Biochemist: The target is the host cell division inhibitor Icd-like protein from Enterobacteriaceae: MATTPTTLRSEFTFHFLAVRRSDLNDRPHRESINAPDEATARRMLARDFVLVFAACIPAKGGKHE

The starting antibody Fv, numbered sequentially along each chain, is: VH: EVQLVQSGAEVKKPGESLRISCKGSGYTFTDHTIEWVRQMPGKGLEWMGDIDAYDSSTTYSPSFQGHVTISADKSISTAYLQWSSLKASDTAMYYCARDDPEYFIPVAYWGQGTLVTVSS VL: DIVMTQTPLSLPVTPGEPASISCKSSQSLKYPGFKNAALTWYLQKPGQSPQLLIYWEKFRDSGVPDRFSGSGSGTDFTLKISRVEAEDVGVYYCQNHYTTPYTFGQGTKLEIK

Predicted starting complex, target first:
């Protein structure tokens, strides 16, 4: 199965303000994920978390500025 | 250990310029925001604005927009607060603070303060 | 801008007794789906910088004694000290962390009487 071009695109690190859906007393905290866009990042996390903010920085292997 | 060390006290006259500094250490400077807070003598705390140390983007309180400039030099892990022309009403203690992005706490760790006195 | 109103502004207490400080916001500080509001409490001891006590309405910062507790309802917030000690004197501030400008309350000066 060939990988899709999305695995080869520049990705970003998305930071969300989050609380875990399964724990009503969860402390609001940062959840972070690498994805090509915000919509993908939200889809990957939405099952487990309520998400409020998005912040984005370029994700580079070994090159965090 | 996270530290924010501010420049020393200043005594200035109205109309003079001033830049005070806030040097961060013990963490990755560019991963955080730096906030500035004013405390006039005998008064409460006032949020002035912040700067994202990664891209230098700033947010100002409307009360301070156009009256001060917030900047940073990430090569020396330092944020600045600057006036082009001081007024006597600028006499105050000025604090810098760093965020805690893990818990989205904008004002989490405080510097020691810089006392600025502006008098004729 | 969100207005933060603290009461009382001055709070004399007897050591060993409880203290309660109120903070009210002009609008809700709760994000949709969140149980706790973006409301933070600080203590400024005499001659010192402010220090973080409580964040997200009720969570104590590291090293803060458990005699400090926070509660609230999105617009009405309370900081309680179950037994006041001499080291608790100073000025307490609430701050809106919901949106900029991150406005403070006026402060509540806690004193030993």
């Amino acid at each position: 199965m060939a990988t899709t071009p999305t695995t080869l695109r520049s990705e970003f690190t998305f930071h969300f303000l989050a609380v875990r859906r399964s724990d009503l007393n969860d402390r609001p905290h940062r959840e972070s994920i690498n994805a090509p866009d915000e919509a993908t990042a939200r889809r990957m996390l939405a099952r487990d978390f309520v998400l409020v903010f998005a912040a984005c920085i370029p994700a580079k292997g070994g090159k965090h500025e | 250990e996270v530290q924010l060390v501010q420049s020393g006290a200043e005594v200035k006259k109205p109309g003079e310029s001033l830049r005070i500094s806030c040097k961060g250490s013990g963490y990755t400077f560019t991963d955080h925001t730096i906030e500035w807070v004013r405390q006039m003598p005998g008064k409460g705390l006032e949020w002035m604005g912040d700067i994202d140390a990664y891209d230098s983007s700033t947010t100002y309180s409307p009360s301070f927009q156009g009256h001060v400039t917030i900047s940073a030099d990430k090569s020396i892990s330092t944020a600045y607060l600057q006036w082009s022309s001081l007024k006597a009403s600028d006499t105050a203690m000025y604090y810098c603070a760093r965020d805690d992005p893990e818990y989205f706490i904008p004002v989490a760790y405080w510097g020691q303060g810089t006392l600025v006195t502006v008098s004729s | 801008d969100i207005v933060m109103t603290q009461t009382p502004l001055s709070l004399p207490v007897t050591p060993g007794e409880p203290a309660s400080i109120s903070c009210k916001s002009s609008q809700s500080l709760k994000y949709p789906g969140f149980k706790n509001a973006a409301l933070t409490w600080y203590l400024q001891k005499p001659g010192q910088s402010p220090q973080l006590l409580i964040y997200w309405e009720k969570f104590r910062d590291s090293g803060v004694p458990d005699r400090f507790s926070g509660s609230g309802s999105g617009t009405d917030f309370t900081l309680k000290i179950s037994r006041v000690e001499a080291e608790d004197v100073g000025v307490y501030y609430c701050q809106n962390h919901y949106t900029t400008p991150y406005t403070f309350g006026q402060g509540t000066k806690l004193e030993i009487k």

Structural biologist: All structures and binding effects here are computed predictions, not measurements.

Biochemist: What does heavy-chain F104P do?

Structural biologist: F104, in CDR-H3, rests against target F16, L17, H29 and R30. The mutant ranks far lower, and the starting design remains the current lead. No reliable binding pose emerges. Proline removes the aromatic ring and constrains the backbone, and either could upset the fit.

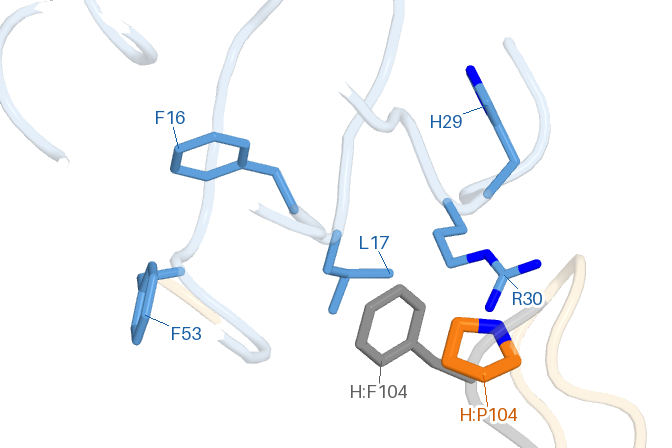
Heavy-chain F104P near target F16, L17, H29 and R30, with the old side chain gray, the new one orange and target residues blue. These views use one predicted model apiece and draw its polar contacts as dashes; the text counts only contacts that most of the models share.

Biochemist: How about heavy-chain D55S with light-chain N36Q?

Structural biologist: Neither D55 in CDR-H2 nor N36 in CDR-L1 has a consistent target contact. The pair ranks higher and becomes the current lead. S55 still makes none, while Q36 hydrogen-bonds to target N25. Glutamine's extra reach may help, though the two swaps can't be separated.

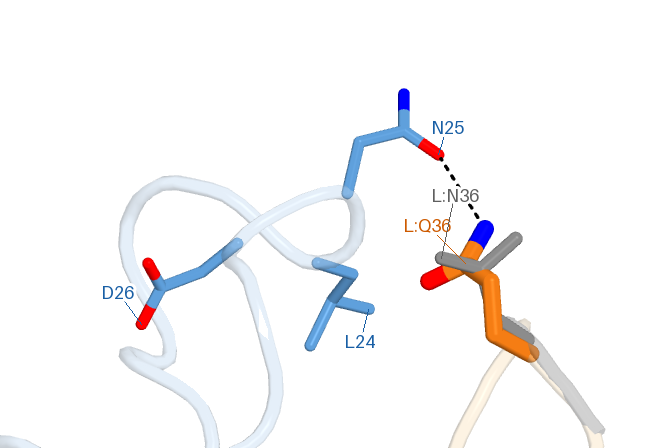
Light-chain N36Q beside target L24, N25 and D26.

Biochemist: And next door, light-chain K35N?

Structural biologist: K35 only grazes target L24 and N25. This swap brings a predicted gain and is kept. N35 lies against L24 and hydrogen-bonds to its backbone, although light-chain Q36 loses its bond to N25. A short amide probably fits this target loop more snugly than a long, flexible lysine.

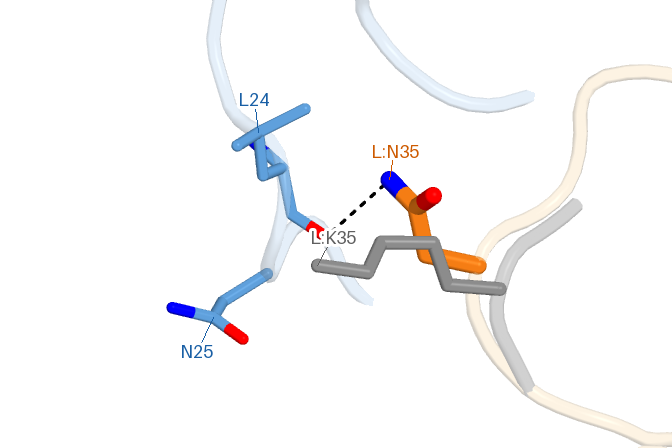
Light-chain K35N with target L24 and N25.

Biochemist: What happens with light-chain Y55A/W56D?

Structural biologist: Framework Y55 leans on target R27 and hydrogen-bonds to it, while W56 in CDR-L2 covers target L17 and P28. The mutant ranks worse, so both stay. A55 hardly reaches R27. D56 forms a salt bridge with R27 and keeps P28 but loses L17, and heavy-chain F104 slips off target H29. The charge pair apparently can't replace the lost aromatic packing.

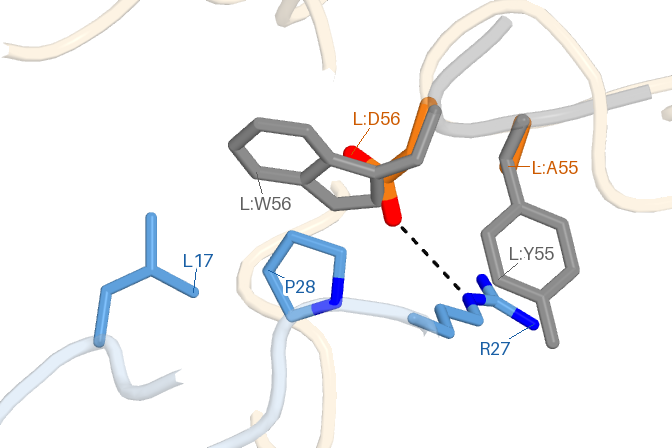
Light-chain Y55A/W56D near target L17, R27 and P28.

Biochemist: What about heavy-chain Y103S with light-chain N35M?

Structural biologist: Y103 in CDR-H3 sits against target R27 and H29, and N35 has its packing and backbone bond at target L24. The predicted loss is large, and neither swap is kept. S103 merely brushes target P28, while M35 touches L24 without the hydrogen bond. Either missing interaction could matter.

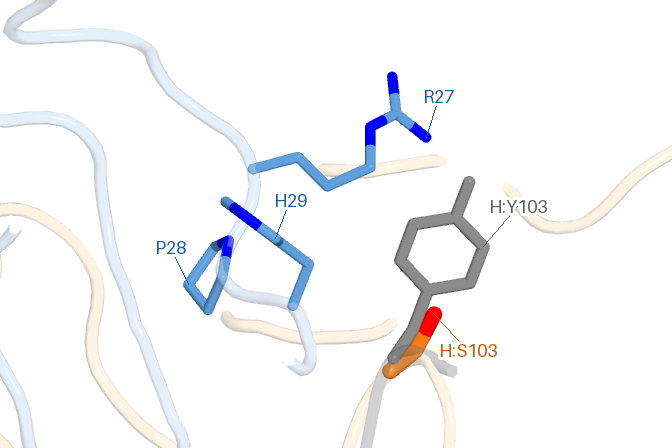
Heavy-chain Y103S beside target R27, P28 and H29.

Biochemist: How does heavy-chain P101Y fare with light-chain Y31H?

Structural biologist: P101 in CDR-H3 scarcely meets target R30, and Y31 in CDR-L1 contacts target L17 and V52. Together the swaps rank better, giving a new current lead. H31 keeps both contacts. Y101 lies against R30 and makes a backbone hydrogen bond with it, while heavy-chain E102 loses its salt bridge to R30. The closer fit around that arginine may outweigh the lost charge pair, but H31 could also contribute.

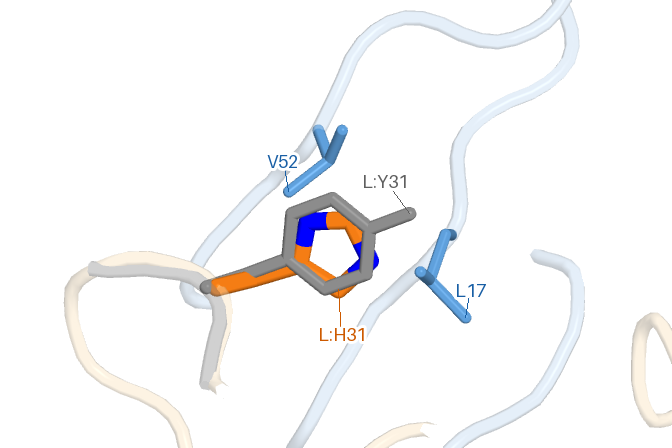
Light-chain Y31H with target L17 and V52.

Biochemist: Take heavy-chain F104E with light-chain F34T.

Structural biologist: F104 now touches target A54 as well as F16, L17, H29 and R30. F34 in CDR-L1 nestles among target L17, A18, V19, P28, V50 and V52. This mutant ranks much worse and is dropped. E104 keeps only L17 and R30, forming a salt bridge with the latter, and T34 keeps only P28. Light-chain W56 picks up target R27, but these polar replacements probably leave too much hydrophobic surface uncovered.

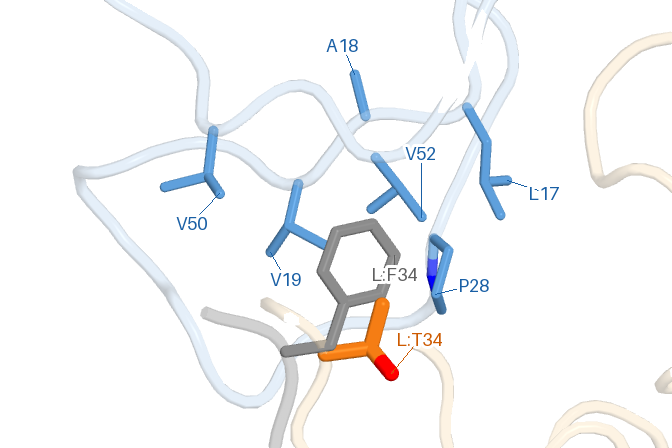
Light-chain F34T by target L17, A18, V19, P28, V50 and V52.

Biochemist: And heavy-chain Y103R alone?

Structural biologist: It replaces the ring lying against target R27 and H29. The result is a large predicted loss, so tyrosine stays. R103 gives up both contacts and just skims target P28. Losing the ring is the likely cause, perhaps compounded by a positive charge near R27.

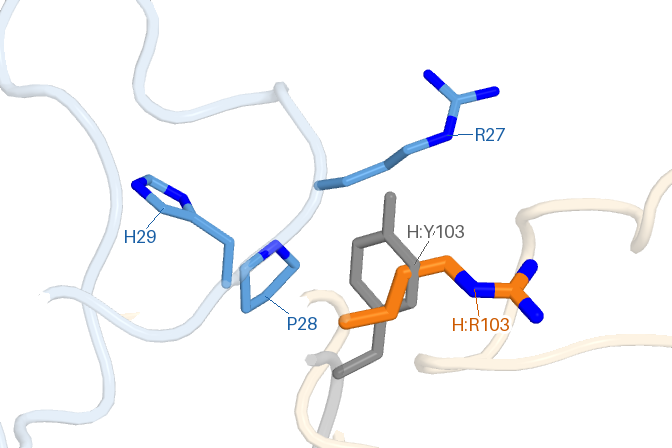
Heavy-chain Y103R near target R27, P28 and H29.

Biochemist: What of heavy-chain Y103A with light-chain H31F?

Structural biologist: Y103 contacts target R27 and H29, and H31 contacts target L17 and V52. The pair ranks lower, leaving the current lead unchanged. F31 preserves its contacts, whereas A103 only grazes target P28. Light-chain Q36 gains P28 and bonds to the target backbone at L24 and D26, while light-chain N35 loses its L24 bond. I suspect the missing tyrosine, since every replacement so far abandons R27 and H29.

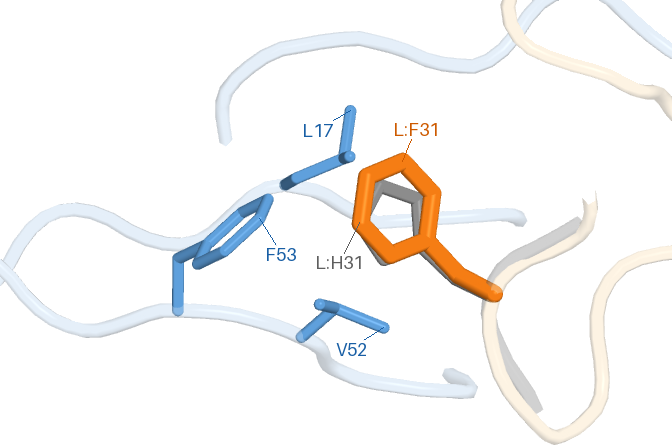
Light-chain H31F with target L17, V52 and F53.

Biochemist: How does heavy-chain F104T do with light-chain Y55G?

Structural biologist: F104 spans target F16, L17, H29, R30 and A54, and Y55 holds target R27. The mutant ranks far lower and is set aside. T104 retains only R30, adding a hydrogen bond to it. G55 has no lasting contact, and light-chain H31 loses target L17. A new polar bond seems poor compensation for the missing rings.

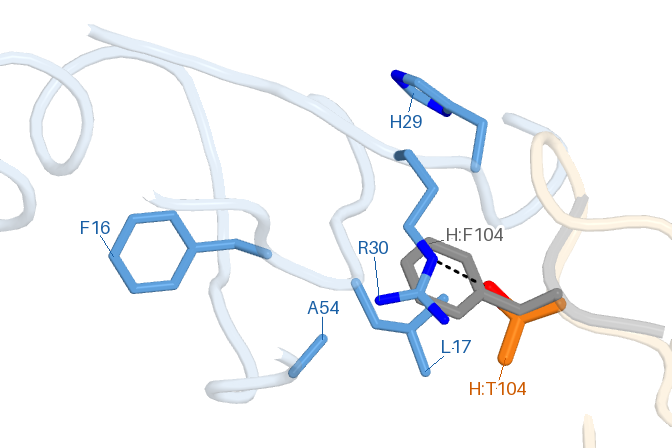
Heavy-chain F104T near target F16, L17, H29, R30 and A54.

Biochemist: What about heavy-chain A53V?

Structural biologist: A53 in CDR-H2 has no regular contact with the target. The ranking is essentially unchanged, and alanine stays. Valine makes no steady contact either, which may explain the indifference, though light-chain Q36 picks up target P28.

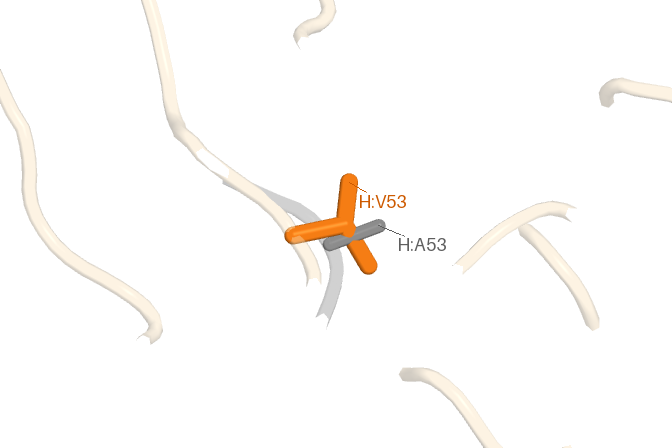
Heavy-chain A53V, with no target residue close enough to draw.

Biochemist: And heavy-chain Y101Q?

Structural biologist: Y101 has its packing and backbone hydrogen bond with target R30. The mutant ranks worse, so the current lead stands. Q101 hardly touches R30, and heavy-chain E102 regains its salt bridge. This single swap suggests that tyrosine against R30 is worth more than that charge pair.

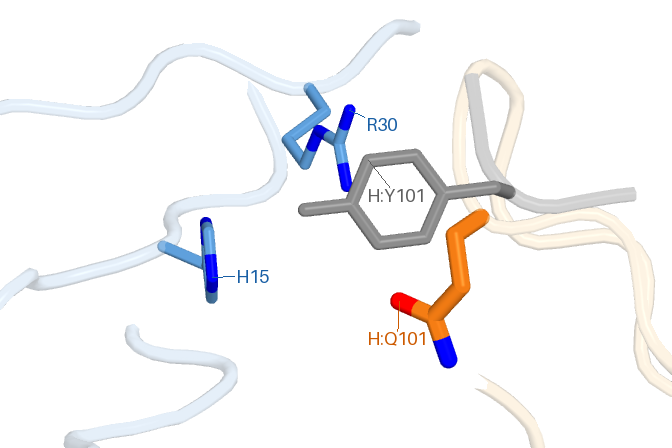
Heavy-chain Y101Q beside target H15 and R30.

Biochemist: What comes of light-chain N35S/W56Y?

Structural biologist: N35 bonds to the backbone of target L24, and W56 covers target L17 and P28. There is a predicted loss, and neither swap carries forward. S35 and Y56 both preserve those interactions, but light-chain H31 loses L17. Smaller side chains may loosen the fit, though the contacts offer little explanation.

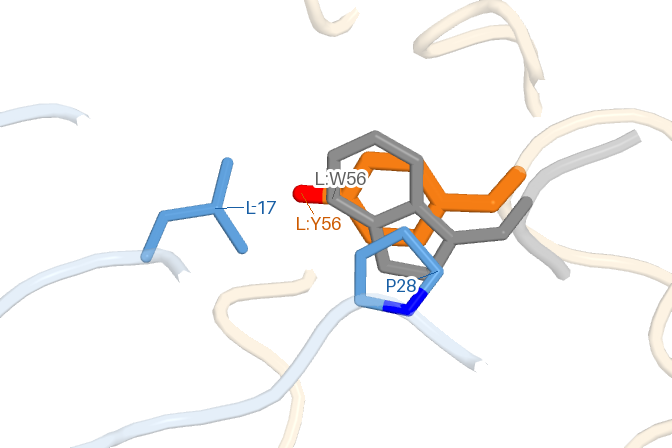
Light-chain W56Y with target L17 and P28.

Biochemist: How about light-chain H97A?

Structural biologist: H97 in CDR-L3 makes no consistent target contact. The mutant ranks higher and takes over as the current lead. A97 makes none either. Light-chain Q36 gains target P28, and light-chain N35 loses its bond to the target L24 backbone. The effect may be indirect, as the contacts don't account for it.

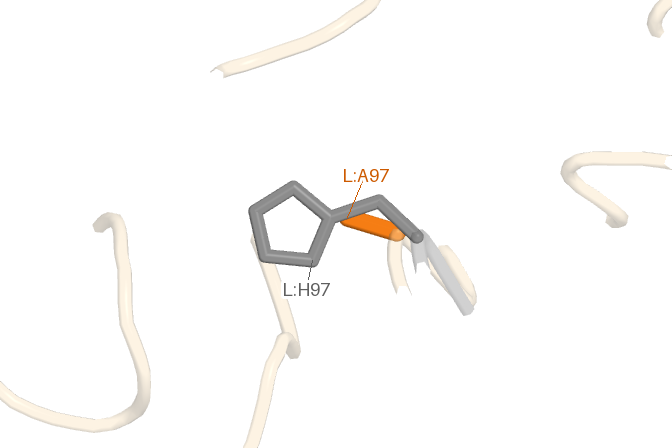
Light-chain H97A, with no target residue near enough to show.

Biochemist: What does heavy-chain F104R do with light-chain Y55Q?

Structural biologist: F104 meets target F16, L17, H29, R30 and A54, while Y55 packs against and bonds to target R27. The pair ranks lower and is not kept. The pose shifts, with R104 losing steady contact and Q55 touching R27 without the bond. Heavy-chain Y101 and E102 let go of R30. Instead, heavy-chain D31 makes a backbone bond with R30 and a salt bridge with target K60, and heavy-chain Y54 bonds to the target A59 backbone. F104 may help hold the original pose, though Y55Q clouds that inference.

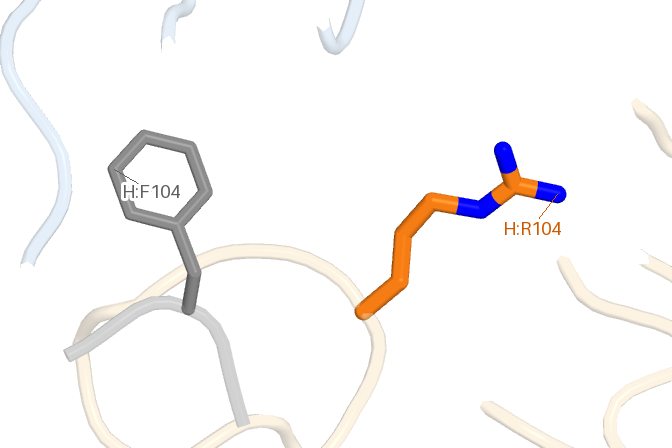
Heavy-chain F104R, with the old binder laid onto the new pose and no target residue close enough to draw.

Biochemist: And light-chain Y55H by itself?

Structural biologist: Y55 again starts with packing and a hydrogen bond at target R27. The mutant ranks about level, and tyrosine is retained. H55 keeps the bond without the packing, and light-chain N35 recovers its bond to the target L24 backbone. A smaller polar ring seems adequate here.

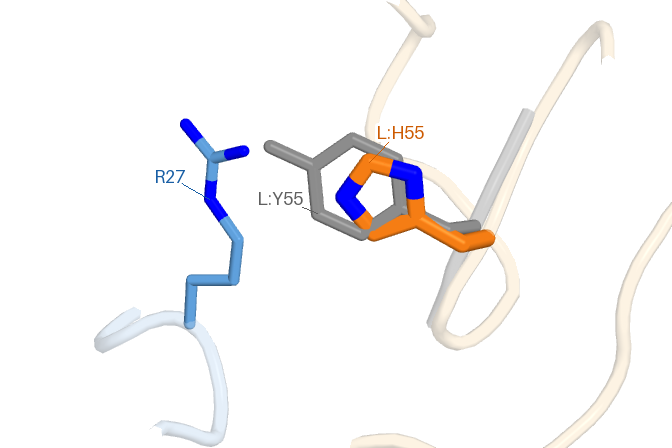
Light-chain Y55H beside target R27.

Biochemist: What about heavy-chain Y103R, now with light-chain A97 present?

Structural biologist: Y103 still rests on target R27 and H29. The swap ranks worse here too and is dropped. R103 again only brushes target P28. Heavy-chain Y101 gains target H15 and light-chain Q36 bonds to the target D26 backbone, while light-chain N35 loses its packing against target L24. Those adjustments apparently don't make up for the ring.

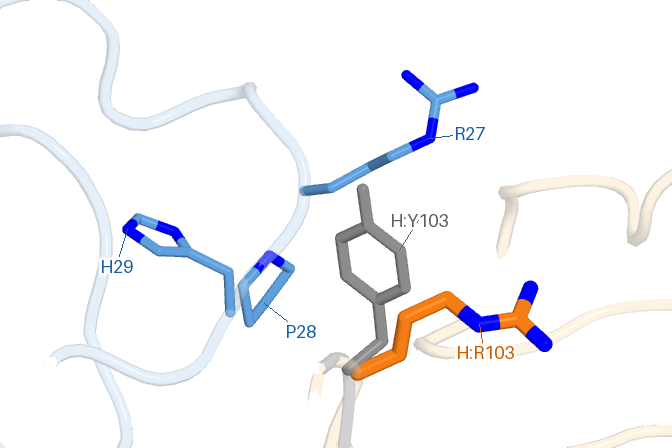
Heavy-chain Y103R with target R27, P28 and H29.

Biochemist: Which design comes out best overall?

Structural biologist: The one carrying heavy-chain D55S/P101Y and light-chain Y31H/K35N/N36Q/H97A. It ranks far higher than the start, and its interface is predicted with confidence.

Its sequence is: VH: EVQLVQSGAEVKKPGESLRISCKGSGYTFTDHTIEWVRQMPGKGLEWMGDIDAYSSSTTYSPSFQGHVTISADKSISTAYLQWSSLKASDTAMYYCARDDYEYFIPVAYWGQGTLVTVSS VL: DIVMTQTPLSLPVTPGEPASISCKSSQSLKHPGFNQAALTWYLQKPGQSPQLLIYWEKFRDSGVPDRFSGSGSGTDFTLKISRVEAEDVGVYYCQNAYTTPYTFGQGTKLEIK

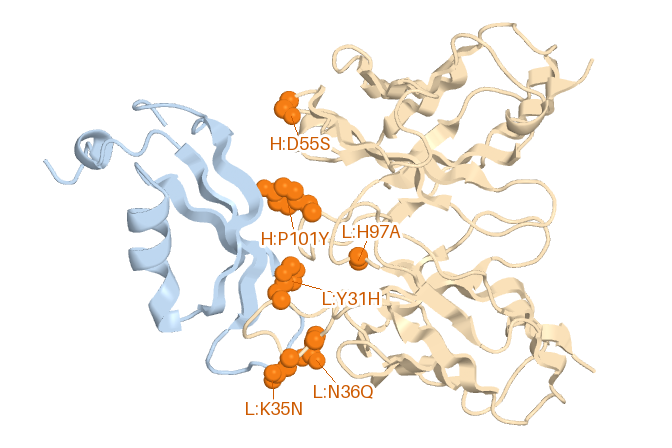
The whole final complex, with the target pale blue, the binder pale orange and side chains that differ from the start as orange spheres.

Biochemist: So what does this target want from a binder?

Structural biologist: The predictions favor aromatic rings over its hydrophobic patch and beside its arginines. In the heavy chain, that means F104 across target F16, L17, H29, R30 and A54, Y103 against R27 and H29, and Y101 against R30, where the binder's E102 adds a backbone bond.

In the light chain, they favor F34 among target L17, A18, V19, P28, V50 and V52, and W56 over L17 and P28, although swaps at those two positions come only in pairs. Position 31 reaches target L17 and V52 with any of the rings tried. Position 55 takes tyrosine or histidine to hydrogen-bond with target R27, which light-chain F59 also touches. Neutral amides suit the target's loop, with light-chain N35 against L24 and bonded to N25, and light-chain Q36 against P28. Alanine is preferred to histidine at light-chain 97, for unclear reasons.

The predictions argue against trading the central rings for small or charged side chains, or for proline at heavy-chain 104. Even mutants that gain a salt bridge to target R27 or R30 rank lower when aromatic packing is given up.